# Substitutions in a minibinder against a bacterial leucine-rich repeat protein

The starting design is a 94-residue minibinder modelled against a bacterial leucine-rich repeat domain-containing protein, or possibly one domain of it.

Target sequence: MERNEAYREAEQKIEAARRSGAKELDLSVRRGGYKTPKLTALPESLGQFTQLQSLNLTNNQLTTLPEWLGQLTQLQSLNLSTN

Starting design: SKIPYDMSLELPGLPTPKPQEALRLFIRFYNDVEAARDSGRSALLRIARAYVRDLRRLFGSLPSVRLGEDSLRVSTTDEDGNPVSASLRVRREQ

A model of the two together, with the target as the first chain:
């Protein structure tokens, strides 16, 4: 199930960033120790963040990207390193 | 044993008429690579060549492809001359 703590934190970050009009969103796990929770799925609310230009998903566990992610038509940078 | 890799996408500044299709092609490429991560480097090469073919069809230019044991870099230009690139870096398994 993809609703671990990382998923809930991502939902909160997405909502806050979308409401603030941000164009960049960092969902990477920078201090990913062995037991730091990682995303295995993206919250669907991200698909409504159509102003987004930069999305960092580094150091997560996203083995499948949803097709709705293609709705981010202004995206200029997508980083999936260490996934 | 899984093949570890890093992958990223850089698109030129919008607006091109095809940014959504470029993104959708990359998403499919990523998902194909993930599905084939246990199938060896020749499978990744086939997926990369299919991605290159799709990019050429979308943008009308012949993409350059550099495939090594540890990396793939794909670059091309769209019909307006804007650069489009994607990279896949395959890290060796420990």
């Amino acid at each position: 199930m993809e609703r671990n703590e990382a998923y809930r934190e991502a939902e909160q970050k997405i909502e806050a960033a979308r409401r603030s009009g941000a164009k960049e969103l960092d969902l990477s796990v920078r201090r990913g120790g062995y037991k730091t929770p990682k995303l295995t799925a993206l919250p669907e609310s991200l698909g409504q963040f159509t102003q987004l230009q930069s999305l960092n998903l580094t150091n997560n566990q996203l083995t499948t990207l949803p097709e709705w992610l293609g709705q981010l038509t202004q995206l200029q940078s997508l980083n999936l390193s260490t996934n | 044993s899984k093949i570890p890799y890093d992958m990223s996408l850089e698109l030129p500044g919008l607006p091109t008429p095809k940014p959504q299709e470029a993104l959708r092609l990359f998403i499919r490429f990523y998902n194909d690579v993930e599905a084939a991560r246990d199938s060896g480097r020749s499978a990744l090469l086939r997926i990369a060549r299919a991605y290159v073919r799709d990019l050429r069809r979308l943008f009308g230019s012949l993409p350059s492809v550099r495939l090594g044991e540890d990396s793939l870099r794909v670059s091309t230009t769209d019909e307006d001359g804007n650069p489009v690139s994607a990279s896949l870096r395959v890290r060796r398994e420990q």

All structures and outcomes described here are model predictions, not experimental results.

The binder's first strand runs along target residues Gln76 to Thr82, pairing with them through backbone hydrogen bonds. Beside it, the binder's first helix lays Leu23, Phe26, Ile27 and Tyr30 against a leucine-rich target surface. Each design is made from the running best, initially the starting design, and compared with it.

## F26L

Binder Phe26, in the first helix, rests against target Leu78 and Leu80. The F26L variant is predicted to bind less strongly and is not kept. Leu26 only grazes Leu78, and binder Glu10 loses its contacts with target Ser77. Leucine is still hydrophobic, but appears too short to fill the space the ring occupies.

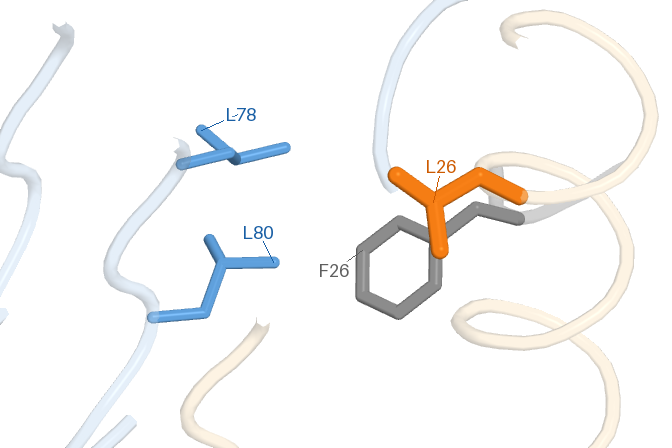
F26L beside target Leu78 and Leu80, with the old side chain gray, the new one orange and target residues blue. Only one of the repeated predictions is pictured each time, with dashes for its possible hydrogen bonds; the description keeps to bonds found in a majority of the models.

## R91I

Binder Arg91, on the fourth strand, makes only glancing contact with target Thr82. R91I is predicted to leave the interaction essentially unchanged and is not adopted. Ile91 has no persistent target contact, suggesting that the arginine contributes little in this design.

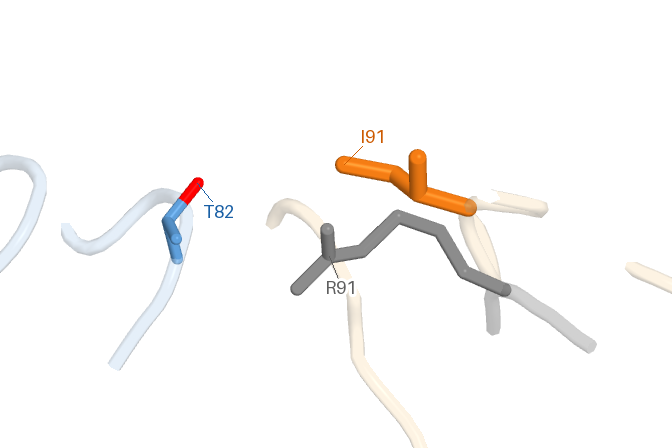
R91I near target Thr82.

## S8G+L9S

In the binder's first strand, Ser8 brushes target Leu78 and Asn79, while Leu9 pairs with the Leu78 backbone. In the prediction, S8G+L9S underperforms the running best and is dropped. Gly8 makes no stable contact, and Ser9 only skims Leu78 and Leu80. Binder Asp6, Met7 and Glu10 also lose contacts. A flexible glycine and the loss of a hydrophobic side chain could each loosen the strand.

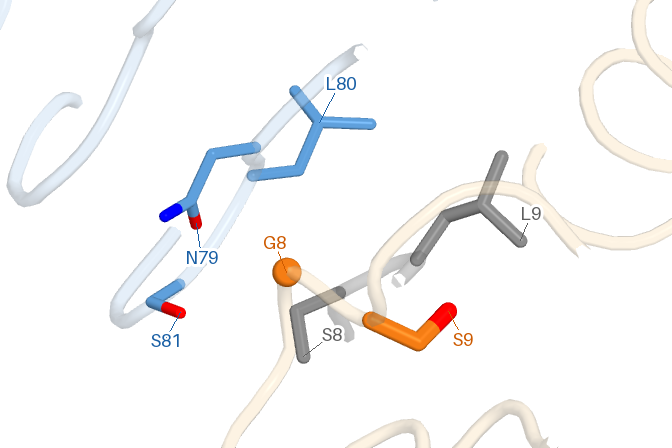
S8G+L9S near target Asn79, Leu80 and Ser81, with the old binder laid onto the new pose.

## L14F

Binder Leu14 lies in a loop and has no lasting contact with the target. L14F likely makes no difference to predicted affinity, so Leu14 stays. Phe14 does reach target Gln74, but laying a ring against this polar residue seems to offer little.

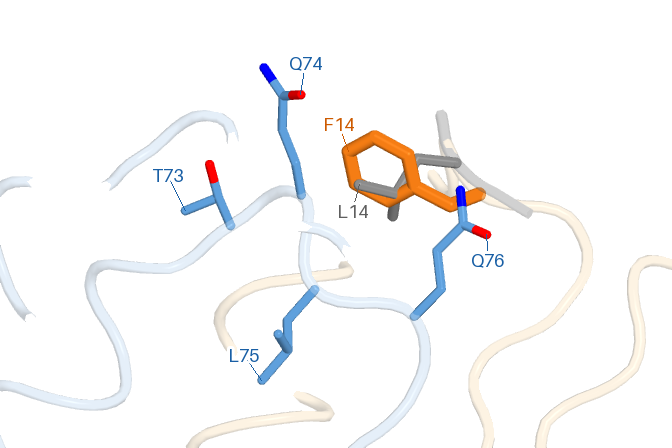
L14F beside target Thr73, Gln74, Leu75 and Gln76.

## L9V+L23Y

Binder Leu9 pairs with the target Leu78 backbone, and Leu23, in the first helix, sits against target Gly70, Leu72 and Leu75. The L9V+L23Y variant is predicted to bind far less strongly and is discarded. The model cannot place it on the target with confidence, so no new contacts can be assigned. Tyrosine may crowd the helix site, or valine may underfill the space beside the strand.

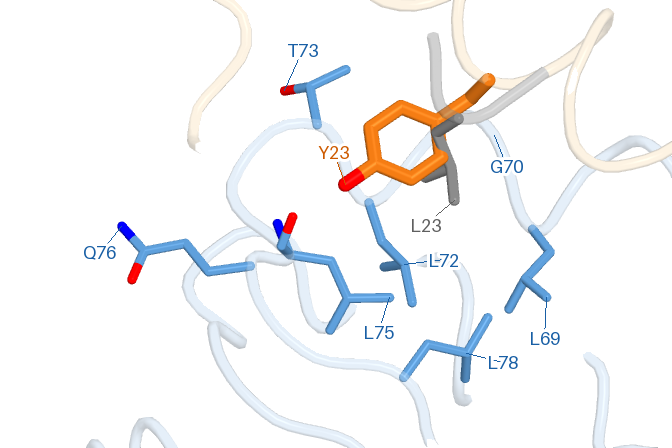
L23Y among target Leu69, Gly70, Leu72, Thr73, Leu75, Gln76 and Leu78.

## L14H

This design returns to binder Leu14, the loop residue without a stable target contact. L14H strengthens the modelled interaction and becomes the running best. His14 lightly touches target Gln76. A polar ring may suit this glutamine-bearing edge better than leucine or phenylalanine does, although so faint a contact does not fully explain the gain.

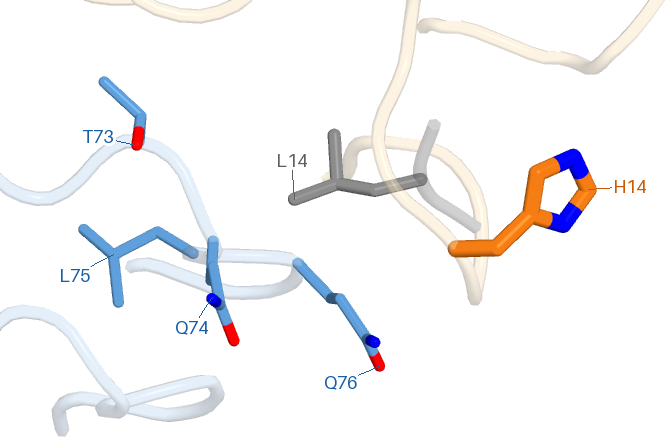
L14H beside target Thr73, Gln74, Leu75 and Gln76.

## L9K+E10A

Binder Leu9 pairs with the target Leu78 backbone, while Glu10 lies against target Ser77 and hydrogen-bonds to it. L9K+E10A falls far below the running best in the prediction and is not kept. Neither new residue holds a target contact, the binder shifts, and its Asp6 lets go of target Ser81 and Thr82. A charge next to the target's leucines, the shortened side chain at position 10, or both may unseat the strand.

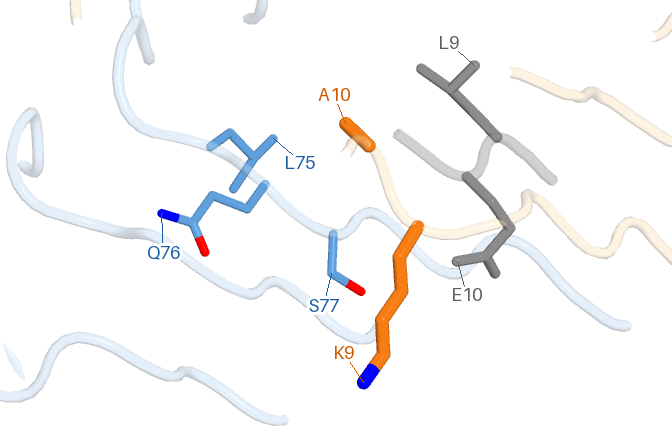
L9K+E10A near target Leu75, Gln76 and Ser77, with the old binder laid onto the new pose.

## Y5L+E10R

Binder Tyr5 pairs with the target Thr82 backbone, and Glu10, further along the strand, contacts and hydrogen-bonds to target Ser77. Y5L+E10R brings a predicted affinity gain and becomes the running best, retaining His14. Leu5 preserves the backbone bond, while Arg10 leans on Ser77 without a hydrogen bond. Binder Arg37 gains a hydrogen bond to the target Asn83 backbone, and binder Leu11 loses its packing against target Gln76. These changes offer no clear explanation, and neither substitution can be credited alone.

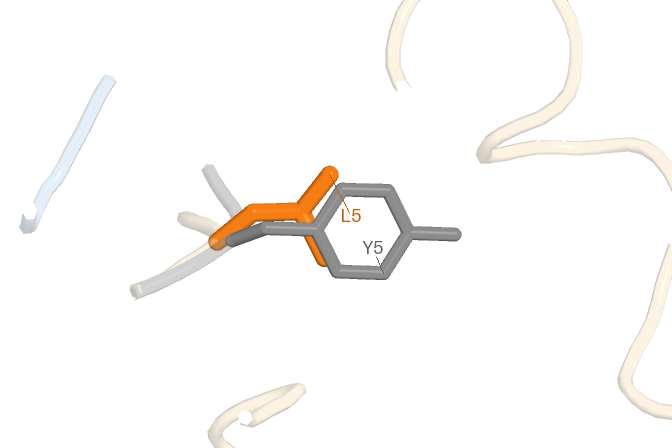
Y5L, with no target residue close enough to be drawn.

## Y30F

Binder Tyr30, in the first helix, lies against target Leu65 and Leu80 and hydrogen-bonds to the Leu62 backbone. The Y30F variant is expected to bind about as strongly and is not adopted. Phe30 lacks the hydrogen bond but contacts target Leu62, Thr63, Leu65 and Leu80, while binder Asn31 stops packing against Leu65. The ring appears to matter more than its hydroxyl.

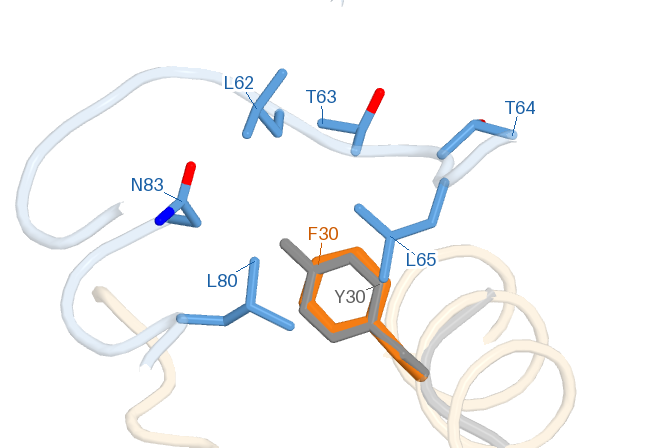
Y30F among target Leu62, Thr63, Thr64, Leu65, Leu80 and Asn83.

## L9Y

Binder Leu9, which pairs with the target Leu78 backbone, is here changed alone. L9Y is expected to weaken the interaction, and Leu9 is retained. Tyr9 keeps the backbone bond and adds packing against Leu78. Binder Pro19 reaches target Thr73, but Arg10 comes away from target Ser77. The larger ring may disturb how the strand sits despite the added contact.

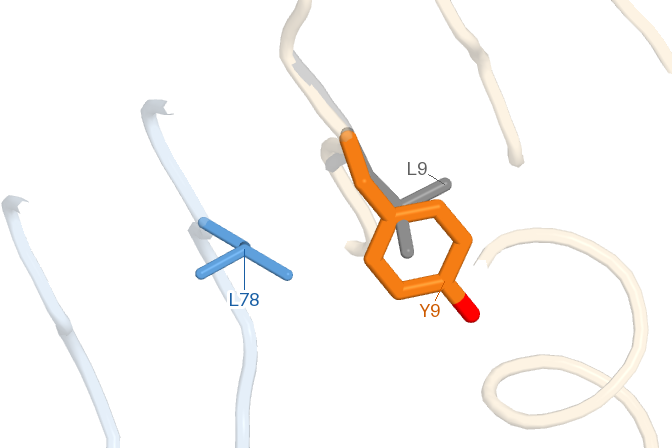
L9Y beside target Leu78.

## L11F

Binder Leu11, in the first strand, pairs with the target Gln76 backbone. L11F is predicted to underperform the running best by a wide margin and is discarded. Phe11 keeps that bond and presses against Gln76, and binder Pro19 meets target Thr73. However, binder Arg10 and Arg37 lose their contacts with target Ser77 and Asn83, respectively. Extra bulk may tilt the binder, though the contacts do not explain the size of the loss.

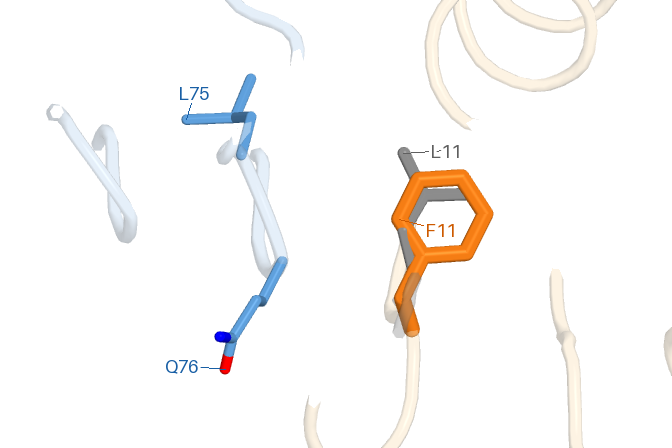
L11F beside target Leu75 and Gln76.

## R10K+I27L

Binder Arg10 rests on target Ser77, and Ile27, in the first helix, contacts target Leu65 and Leu69. R10K+I27L looks neutral for predicted affinity and is not carried forward. Lys10 keeps the Ser77 contact and adds a hydrogen bond, Leu27 meets the same leucines, and binder Lys2 bonds to the target Asn83 backbone. Both substitutions conserve side-chain character, which plausibly explains the tolerance.

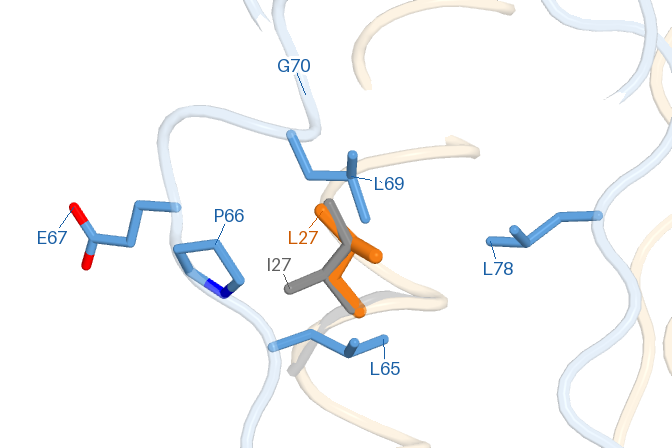
I27L among target Leu65, Pro66, Glu67, Leu69, Gly70 and Leu78.

## P4V

Binder Pro4, early in the first strand, has no sustained target contact. The P4V variant is predicted to bind more strongly and becomes the running best. Val4 packs against target Thr82. Binder Glu93 also forms a salt bridge with target Arg31, although binder Arg91 comes close to that same positive charge. Valine favors strand geometry and has the backbone NH that proline lacks, so it may steady the strand while adding a nonpolar contact.

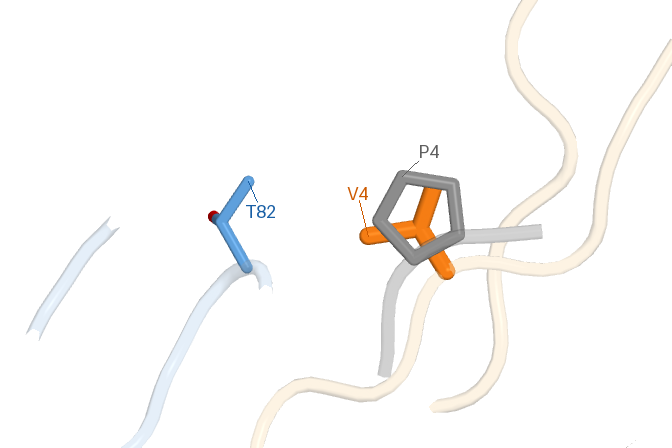
P4V beside target Thr82.

## D6S

Binder Asp6, in the first strand, lies against target Ser81 and hydrogen-bonds to the Thr82 backbone. D6S leaves the modelled interaction about the same and is not adopted. Ser6 preserves both contacts, suggesting that a negative charge is unnecessary. Elsewhere, binder Gln20 gains a bond to the target Gly70 backbone, binder Met7 loses its backbone bond to Ser81, and binder Arg91 leaves target Arg31 and Thr82.

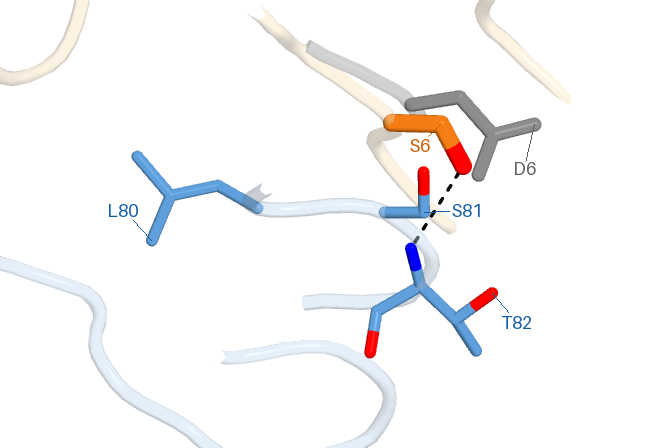
D6S beside target Leu80, Ser81 and Thr82.

## Y30F with Val4 present

Binder Tyr30 still bonds to the target Leu62 backbone and contacts Leu65 and Leu80. In this background, Y30F matches the running best in the prediction, and Tyr30 stays. Phe30 again trades the hydrogen bond for packing against target Leu62 and Thr63. Binder Arg91 and Glu93 both disengage from target Arg31 at no evident net cost.

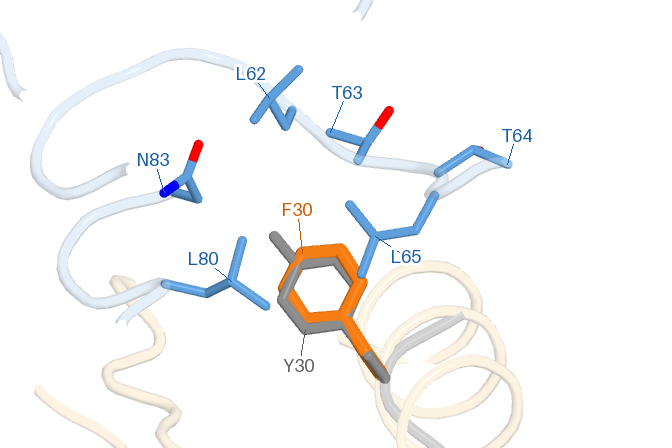
Y30F among target Leu62, Thr63, Thr64, Leu65, Leu80 and Asn83.

## L23Y+R37H

Binder Leu23 sits against target Gly70 and Leu72, while the loop residue Arg37 hydrogen-bonds to the target Asn83 backbone. L23Y+R37H carries a large predicted affinity loss and is dropped. Tyr23 instead contacts target Leu75 and bonds to its backbone, and His37 has no stable contact. Binder Phe26 gains contact with target Leu80, but Met7 loses its backbone bond to target Ser81. Both designs containing Tyr23 fare very poorly, which points to crowding, although neither isolates it.

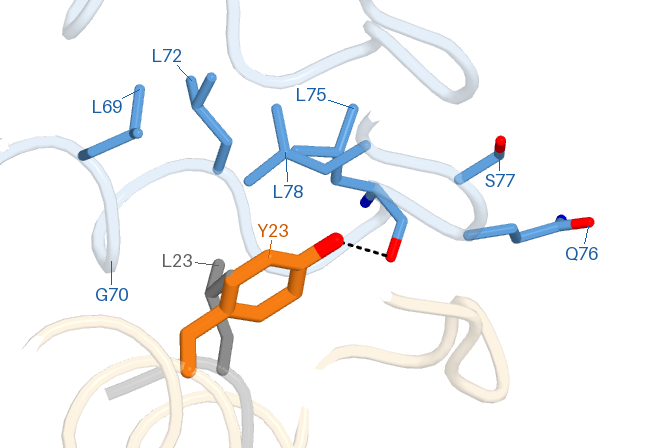
L23Y among target Leu69, Gly70, Leu72, Leu75, Gln76, Ser77 and Leu78.

## D6A

Binder Asp6 contacts target Ser81 and hydrogen-bonds to the Thr82 backbone. The D6A variant is predicted to bind less strongly and is not kept. Ala6 still touches Ser81 but loses the hydrogen bond. The changes at binder Met7, Gln20 and Arg91 are the same as with D6S, so the bond that serine preserves is the likeliest reason the two differ.

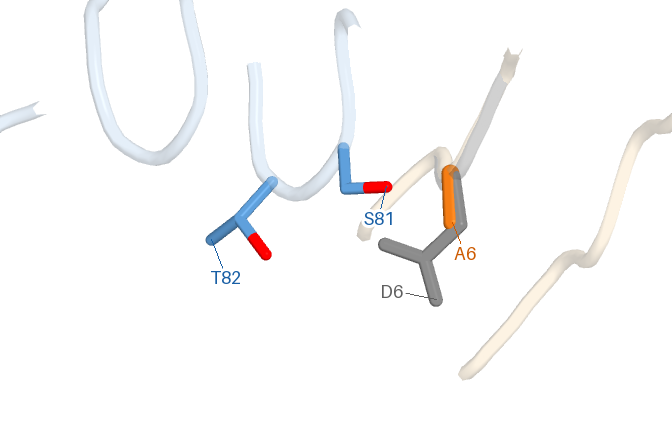
D6A beside target Ser81 and Thr82.

## P15T

Binder Pro15, in the loop after the first strand, grazes target Thr73. P15T is predicted to have little effect on the interaction and is not adopted. Thr15 brushes target Gln74 instead, and binder Arg91 and Glu93 leave target Arg31. The position seems too peripheral for this change to matter.

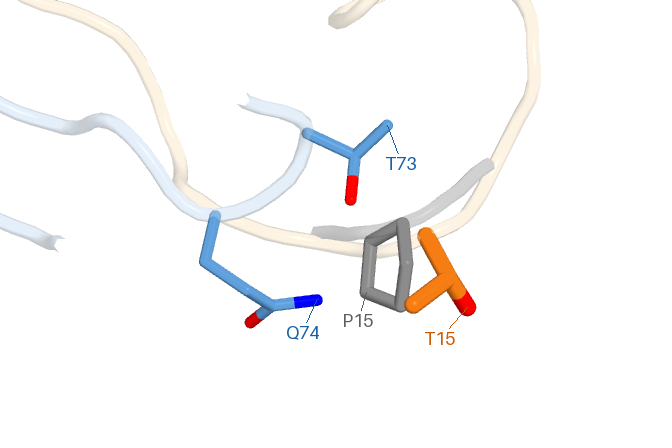
P15T near target Thr73 and Gln74.

## V4L+R10K

Binder Val4 rests against target Thr82, and Arg10 against target Ser77. V4L+R10K is computed to be level with the running best, which stands. Leu4 and Lys10 keep the same partners, as might be expected of chemically similar replacements. Binder Gln20 bonds to the target Gly70 backbone, while Arg91 and Glu93 again lose contact with target Arg31.

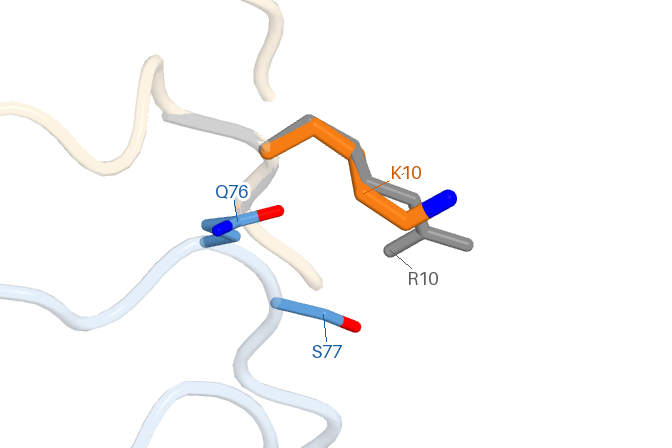
R10K beside target Gln76 and Ser77.

## The final design

The best design overall carries P4V+Y5L+E10R+L14H. It is predicted to bind far better than the starting design, and its interface is modelled with confidence.

Final sequence: SKIVLDMSLRLPGHPTPKPQEALRLFIRFYNDVEAARDSGRSALLRIARAYVRDLRRLFGSLPSVRLGEDSLRVSTTDEDGNPVSASLRVRREQ

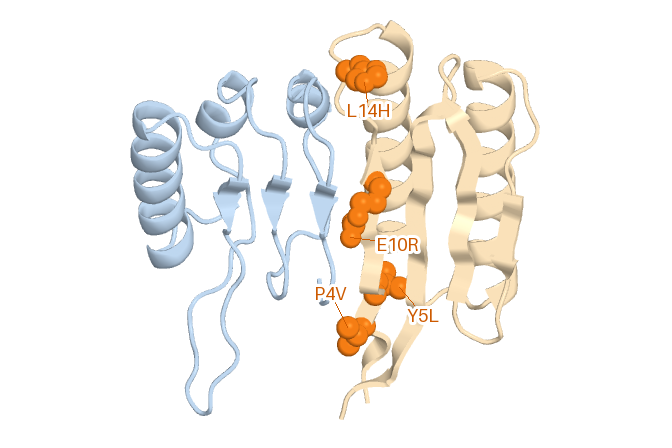
The whole final complex, with the target pale blue, the binder pale orange and the side chains that differ from the start as orange spheres.

## What the predictions favor for this target

The predictions favor a binder strand whose residues 5, 7, 9 and 11 pair with the target backbone between Gln76 and Thr82. Leucine suits positions 9 and 11, where aromatic replacements lower predicted affinity despite adding contacts. Position 4 favors valine over proline beside target Thr82, with leucine apparently tolerated. Position 6 needs a hydrogen-bonding side chain such as aspartate or serine. Long, basic side chains fit at position 10, though the gain with Arg10 is inseparable from Leu5. In the adjoining loop, histidine is preferred at position 14.

The binder helix should cover the target's leucines with hydrophobic side chains of matching size: leucine at 23, phenylalanine at 26, isoleucine or probably leucine at 27, and tyrosine or phenylalanine at 30. The salt bridge to target Arg31 appears dispensable, since several designs lose it with no net change.

The predictions argue against shrinking binder Phe26, placing alanine at position 6, or adding bulk at 9 or 11. Tyrosine at 23, glycine at 8, and serine, valine or lysine at 9 are also suspect, although each appears only alongside another substitution.